Student: A phenylalanine sits on a strand of this target, beside a helix bearing leucines and alanines. What does a binder put against such a site?

The target is a DUF1659 domain-containing protein from Bacillaceae: MADILNSRLTLELNEGNDENGNVMLKYKHFNNVKTTALDEDLHDVAVALGALQAFPVVSMKRVNEYDLSTLAAQES

The starting design is a 79-residue minibinder: SLSRREKARKIANALIKLFRLMADMSEEEKREIVEVLYEDIKRKFGEDAAELFLRVAELVLGYGVENISEEFYRELDAL

Predicted structure:
């Protein structure tokens, strides 16, 4: 399995309505997540942030960057 | 309807969990995350909620997430 170079947590937030009544959908990126962080622990963080009710979270994603050059070395 | 103490504890819990999962960050990077969250809270819940968030965030960063102990919670409850 290729090495993970970095991880990012991405949240899509429902930030309410603007002055015209339009839904404000935003997403936020938390770069530099520990590559060893478990998906379950990241989910717990997203839930804890949502519990503050500052950001009703409508989706949660983990994005990893992989080094494919190490995959070739590992397979041999 | 949550008390100020309960709100502070929820904020601290969220920040501690978040920062424990982040790779090593400079103080500037940590402050940048706090600032983004502060602006969202201020926009959504007003200045009083944002002020409490900032005080809790400053306390969490001052102690460091590896040093969270009974002393931290005593100061947190006094906010």
């Amino acid at each position: 399995m290729a090495d993970i170079l970095n991880s990012r947590l991405t949240l899509e937030l429902n930030e309410g309505n603007d002055e015209n009544g339009n839904v404000m959908l935003k997403y936020k990126h938390f770069n530099n997540v520990k590559t060893t962080a478990l998906d379950e622990d990241l989910h717990d963080v997203a839930v804890a942030l949502g519990a503050l009710q500052a950001f009703p979270v409508v989706s949660m994603k983990r994005v990893n960057e992989y080094d494919l050059s190490t995959l070739a070395a590992q397979e041999s | 309807s949550l008390s100020r103490r309960e709100k502070a504890r929820k904020i601290a819990n969220a920040l501690i969990k978040l920062f424990r999962l982040m790779a090593d960050m400079s103080e500037e990077e940590k402050r940048e995350i706090v600032e983004v969250l502060y602006e969202d809270i201020k926009r959504k819940f007003g200045e009083d909620a944002a002020e409490l968030f900032l005080r809790v965030a400053e306390l969490v960063l001052g102690y460091g997430v590896e040093n969270i102990s009974e002393e931290f919670y005593r100061e947190l409850d006094a906010l």

Tutor: Two binder helices face that phenylalanine, F30, and the target's V45, A48, L49 and L52. The loop between them runs along target N32 to K34. All structures and shifts in binding here are computed, and none has been checked by measurement.

Student: What does the candidate A14→W/R20→D do?

Tutor: Binder A14 nestles among target A48, L49 and L52, while R20 makes a backbone hydrogen bond to target K34. Computed binding goes down. W14 adds target V45 and D20 forms a salt bridge with K34, but binder I11 loses L52 and L18 loses F30. The bulky ring may push its neighbors off the target.

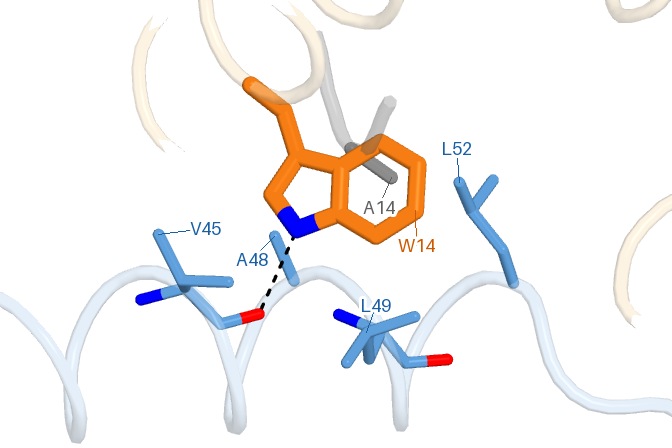
A14→W beside target V45, A48, L49 and L52, with the old side chain gray, the new one orange and target residues blue. In every panel, a dashed line is a polar contact in that particular model; the text follows the consensus of the predictions, so the two can differ.

Student: And M22→L/V36→E?

Tutor: The binder loop's M22 touches target F30, N32 and V33, and V36 on helix 2 meets target K28. Computed binding holds about level, so the start stays. L22 keeps only V33, while E36 pairs with K28, perhaps offsetting the loss.

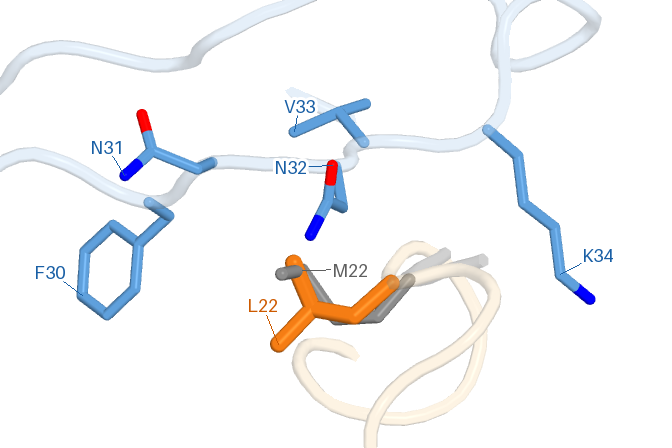
M22→L beside target F30, N32 and V33.

Student: What about L18→W/L21→Y?

Tutor: On binder helix 1, L18 rests against target F30 and V45, and L21 against target D41, L42 and V45. The pair is predicted to weaken binding greatly. No reliable bound arrangement emerges, so crowding by the two rings is only a guess.

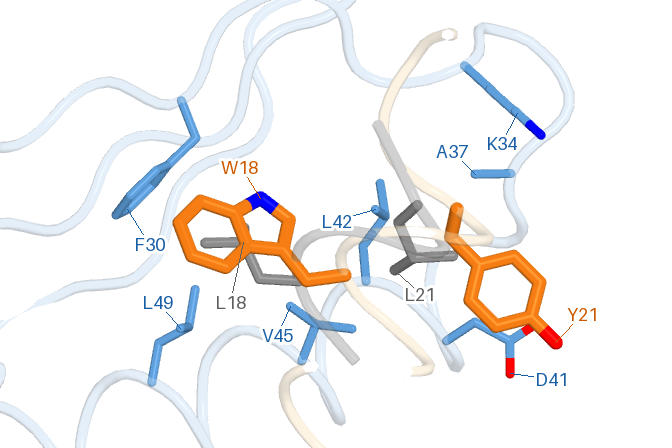
L18→W/L21→Y near target F30, D41, L42 and V45.

Student: How does L21→A/R43→E fare?

Tutor: Besides those contacts, binder L21 bonds backbone to backbone with target K34. Binder R43 forms a salt bridge with target E15 but lies near the positive K26. Computed binding goes up, making this the best design so far. A21 keeps just the backbone bond, and E43 has no lasting partner. Relief of repulsion from K26 may help, though neither change is tested alone.

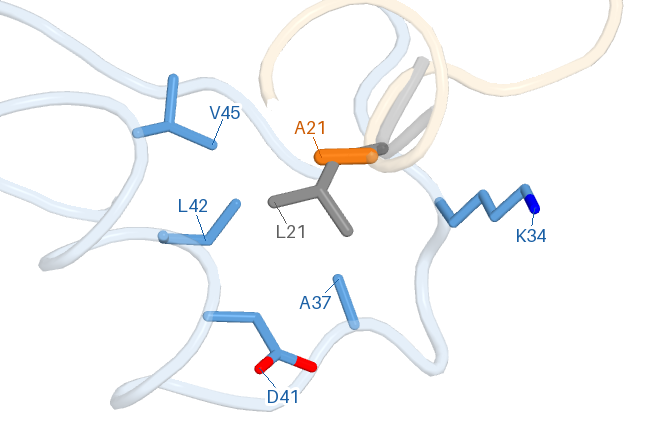
L21→A near target K34, D41, L42 and V45.

Student: Building on that, what does D40→N do?

Tutor: D40, on binder helix 2, forms a salt bridge with target K28. Computed binding goes down sharply. N40 instead hydrogen-bonds to the backbone of target A54, and binder L37 and I41 gain contacts with F55 and A54. Asparagine is similar in size but neutral, so the lost charge pairing is the likely cause.

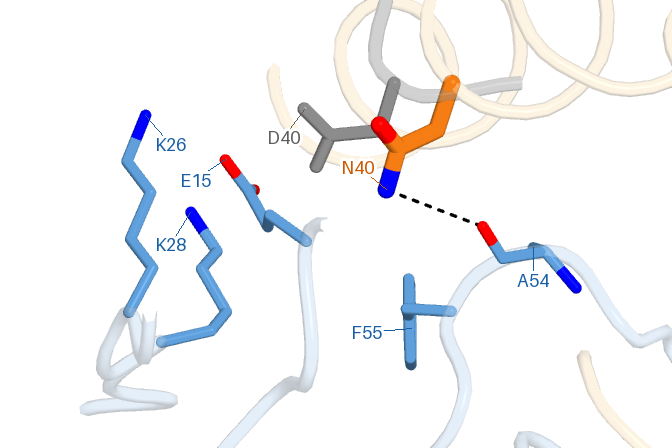
D40→N near target K28, A54 and F55.

Student: What happens with L18→A/M25→L?

Tutor: Binder L18 lies against target F30 and V45, while M25 in the loop grazes target N32. This candidate is predicted to weaken binding. A18 touches only target L49, and L25 settles against N32 as binder A23 loses its close fit there. Alanine probably leaves the hydrophobic patch underfilled, although the loop change may contribute.

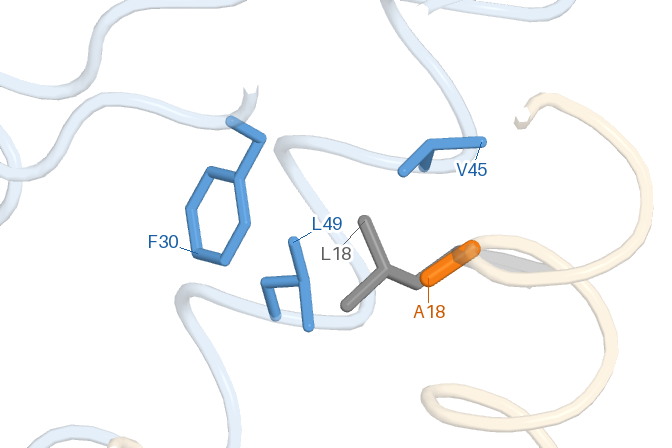
L18→A beside target F30, V45 and L49.

Student: And A23→E/D24→A, in the loop?

Tutor: Both binder residues make backbone hydrogen bonds to target N32, and A23 also fits against N32 and K34. Computed binding goes down a long way. E23 retains only K34, and A24 has no steady contact. Binder E29 picks up a hydrogen bond to N32, apparently a poor substitute for the loop's bonds.

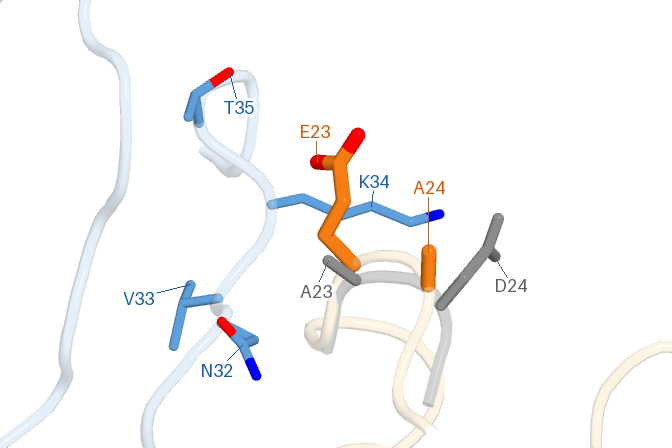
A23→E/D24→A along target N32 to T35.

Student: What about M22→R/A23→G?

Tutor: Binder M22 now lies against target N32 and V33, next to A23's contacts with N32 and K34. The changes are predicted to weaken binding substantially. R22 bonds to the backbone of target N31 but leaves V33, and G23 keeps only its backbone bond. Less nonpolar contact and a floppier loop could both matter.

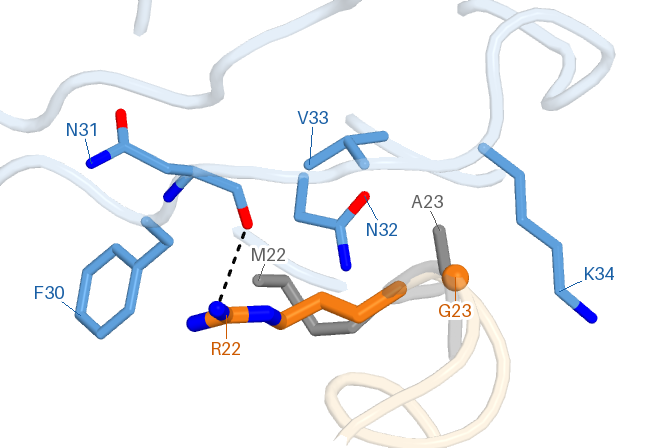
M22→R/A23→G along target F30 to K34.

Student: How about L18→P/L37→N?

Tutor: Binder L18 covers target F30 and V45, and L37 brushes F30 from helix 2. Computed binding goes down steeply, with no trustworthy complex to inspect. Proline may disrupt helix 1, and asparagine puts a polar group near a hydrophobic surface.

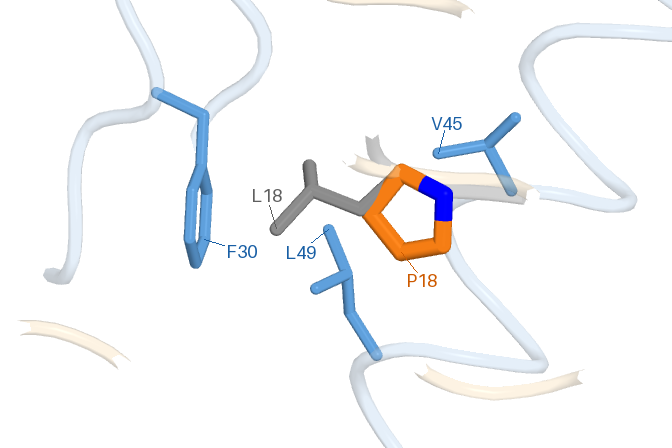
L18→P beside target F30, V45 and L49.

Student: What does I11→V/A14→D do?

Tutor: Both binder residues touch target L52, and A14 also meets A48. The pair is predicted to weaken binding severely. Those contacts persist, but binder L18 loses target F30. Burying a charge against nonpolar side chains is a plausible cost, though the smaller valine may share the blame.

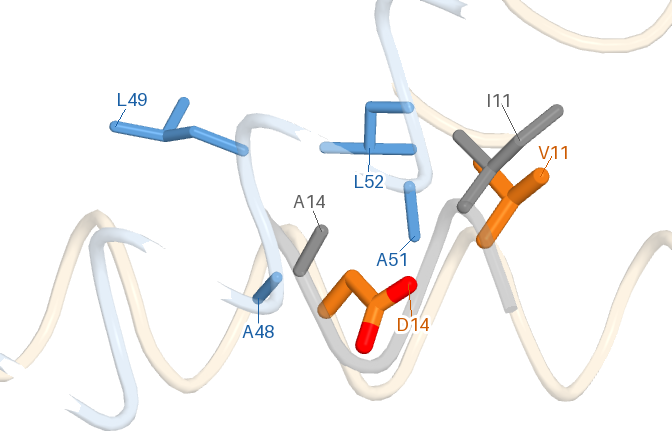
I11→V/A14→D beside target A48, L49, A51 and L52.

Student: And A21→S/I33→V?

Tutor: Binder A21 holds its backbone bond to target K34, and I33 on helix 2 only skims target F30. Computed binding goes down. S21 keeps the bond and V33 sits more firmly against F30, so the contacts do not explain the result.

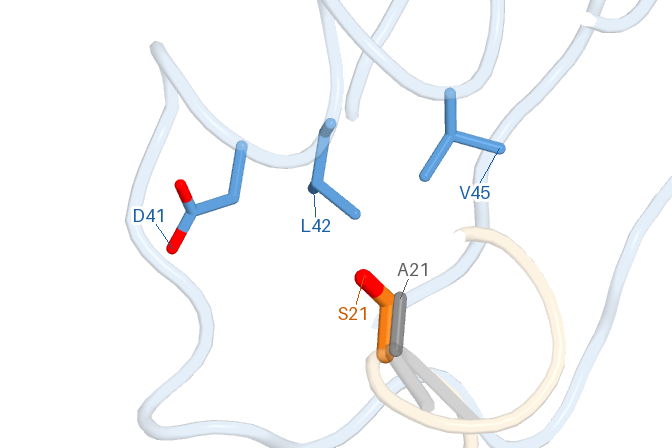
A21→S near target D41, L42 and V45.

Student: What comes of A23→T/D40→S?

Tutor: Binder A23 bonds to target N32 and touches K34, while D40 pairs with target K28. Computed binding goes down heavily, and the binder's placement is too uncertain to read. Serine cannot supply the salt bridge, which fits the D40→N result, and branched threonine may also sit poorly in the loop.

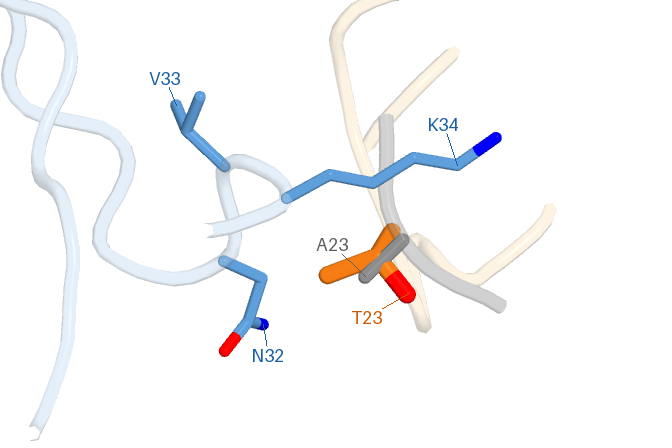
A23→T beside target N32, V33 and K34.

Student: What about R20→M alone?

Tutor: Binder R20 reaches target K34 through a backbone hydrogen bond. Predicted binding is essentially unchanged, and arginine stays. M20 makes the same bond, which presumably needs no particular side chain.

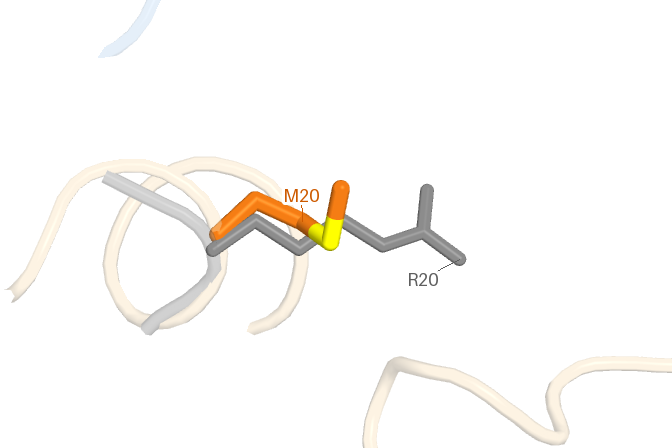
R20→M, with no target residue close enough to be drawn.

Student: How does M25→P/I41→V fare?

Tutor: Binder M25 grazes target N32, and I41 on helix 2 has no steady contact at this stage. The pair is predicted to strengthen binding greatly and becomes the best design so far. P25 still only grazes N32, and V41 brushes target L52. Binder A23 trades its close fit on N32 for another hydrogen bond to it, and E29 bonds there too. Proline may steady the loop in a useful shape, but its effect cannot be separated from valine's.

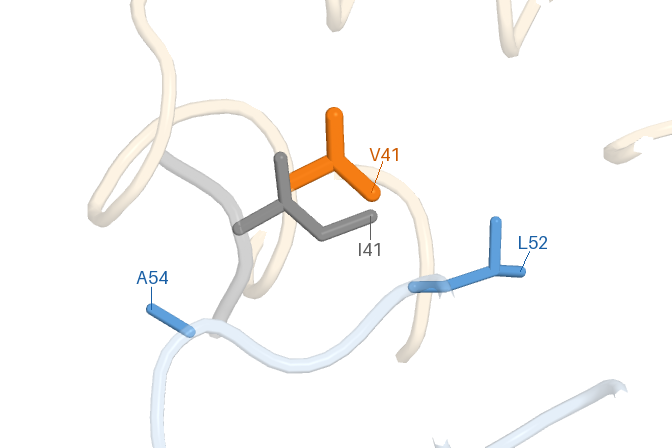
I41→V near target L52 and A54.

Student: With those carried forward, what does I11→F do?

Tutor: I11, on binder helix 1, now makes only glancing contact with target L52. Computed binding goes up, and F11 joins the best design so far. Its ring lies against L52, as binder K10 and L37 now do. The larger hydrophobic side chain probably covers that leucine more completely.

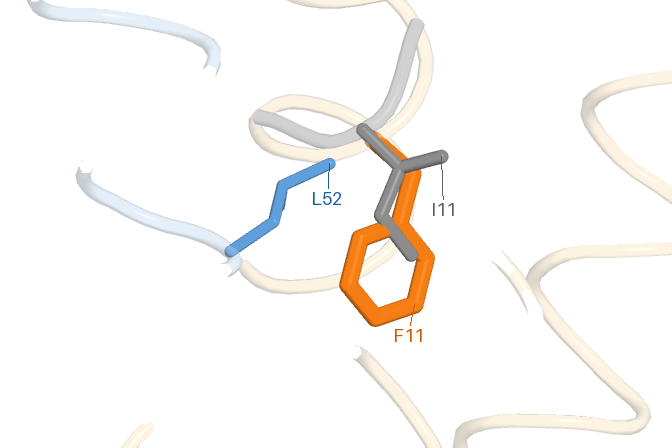
I11→F beside target L52.

Student: And N13→Y/A14→W?

Tutor: Binder N13 skims target A48, and A14 sits against A48 and L52. This candidate is predicted to weaken binding markedly. Y13 finds no steady partner, W14 adds target A51, and binder K10 loses L52. As with the earlier tryptophan, position 14 seems short of room, though neither candidate isolates it.

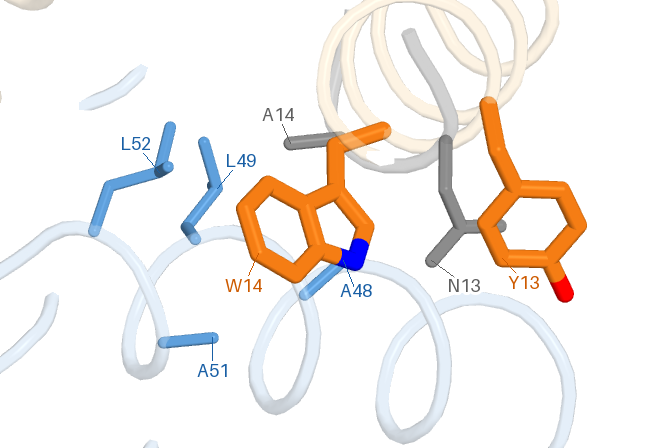
N13→Y/A14→W beside target A48, L49, A51 and L52.

Student: What happens with A21→D?

Tutor: Binder A21 offers just its backbone bond to target K34. Computed binding stays about the same, so alanine remains. D21 keeps the bond and touches target A37, L42 and V45, but approaches the negative D41. Added contact and repulsion may cancel.

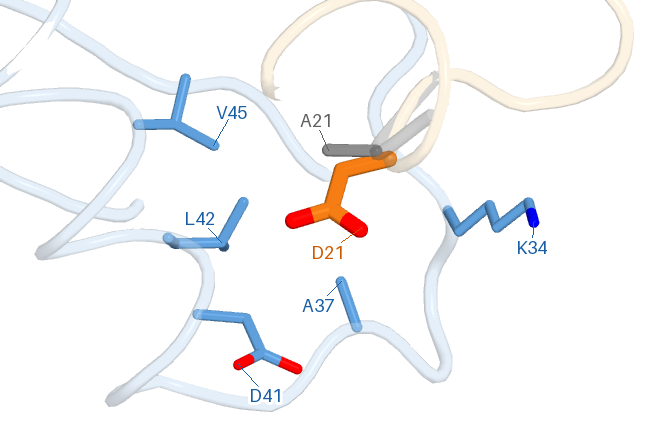
A21→D near target K34, A37, D41, L42 and V45.

Student: What about K17→R/A21→L?

Tutor: On binder helix 1, K17 leans on target V45, and A21 bonds to K34. Predicted binding hardly moves, and neither change is kept. R17 trades V45 for a salt bridge with target D44, while L21 reaches A37, D41, L42 and V45. Extra contact here seems to buy little. Leucine's return at no net cost also cautions against crediting alanine for the earlier gain.

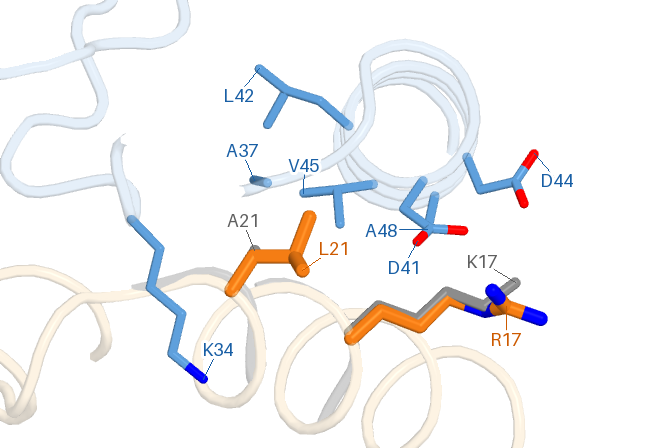
K17→R/A21→L near target D41, L42, D44 and V45.

Student: Which design ranks highest overall?

Tutor: The one carrying I11→F/L21→A/M25→P/I41→V/R43→E, whose computed binding is far stronger than the start's: SLSRREKARKFANALIKLFRAMADPSEEEKREIVEVLYEDVKEKFGEDAAELFLRVAELVLGYGVENISEEFYRELDAL

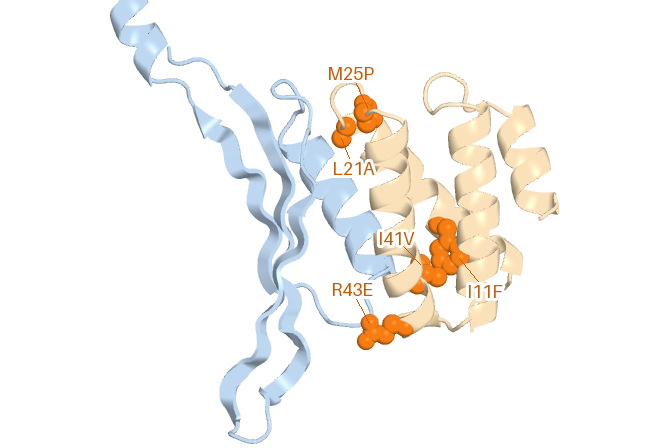
The whole final complex, with the target pale blue, the binder pale orange and side chains that differ from the start as orange spheres.

Student: So what does this target want from a binder?

Tutor: The predictions favor a hydrophobic face of well-matched sizes. Binder L18 and L37 cover target F30 and L49, F11 and V41 meet target L52, and a small A14 fits against A48 and L52. Beside that face, they favor a negative charge at binder position 40 for target K28, and a loop whose backbone bonds to target N32, with alanine at 23. Single changes support D40 and F11, whereas P25 with V41, and A21 with E43, are supported only as pairs.

Binder positions 20 and 21 hold target K34 through the backbone and accept several side chains. The predictions argue against neutralizing D40 and, on the evidence of paired changes, against bulk or charge at 14, replacing L18 with something tiny, huge or helix-breaking, and disturbing the loop around A23.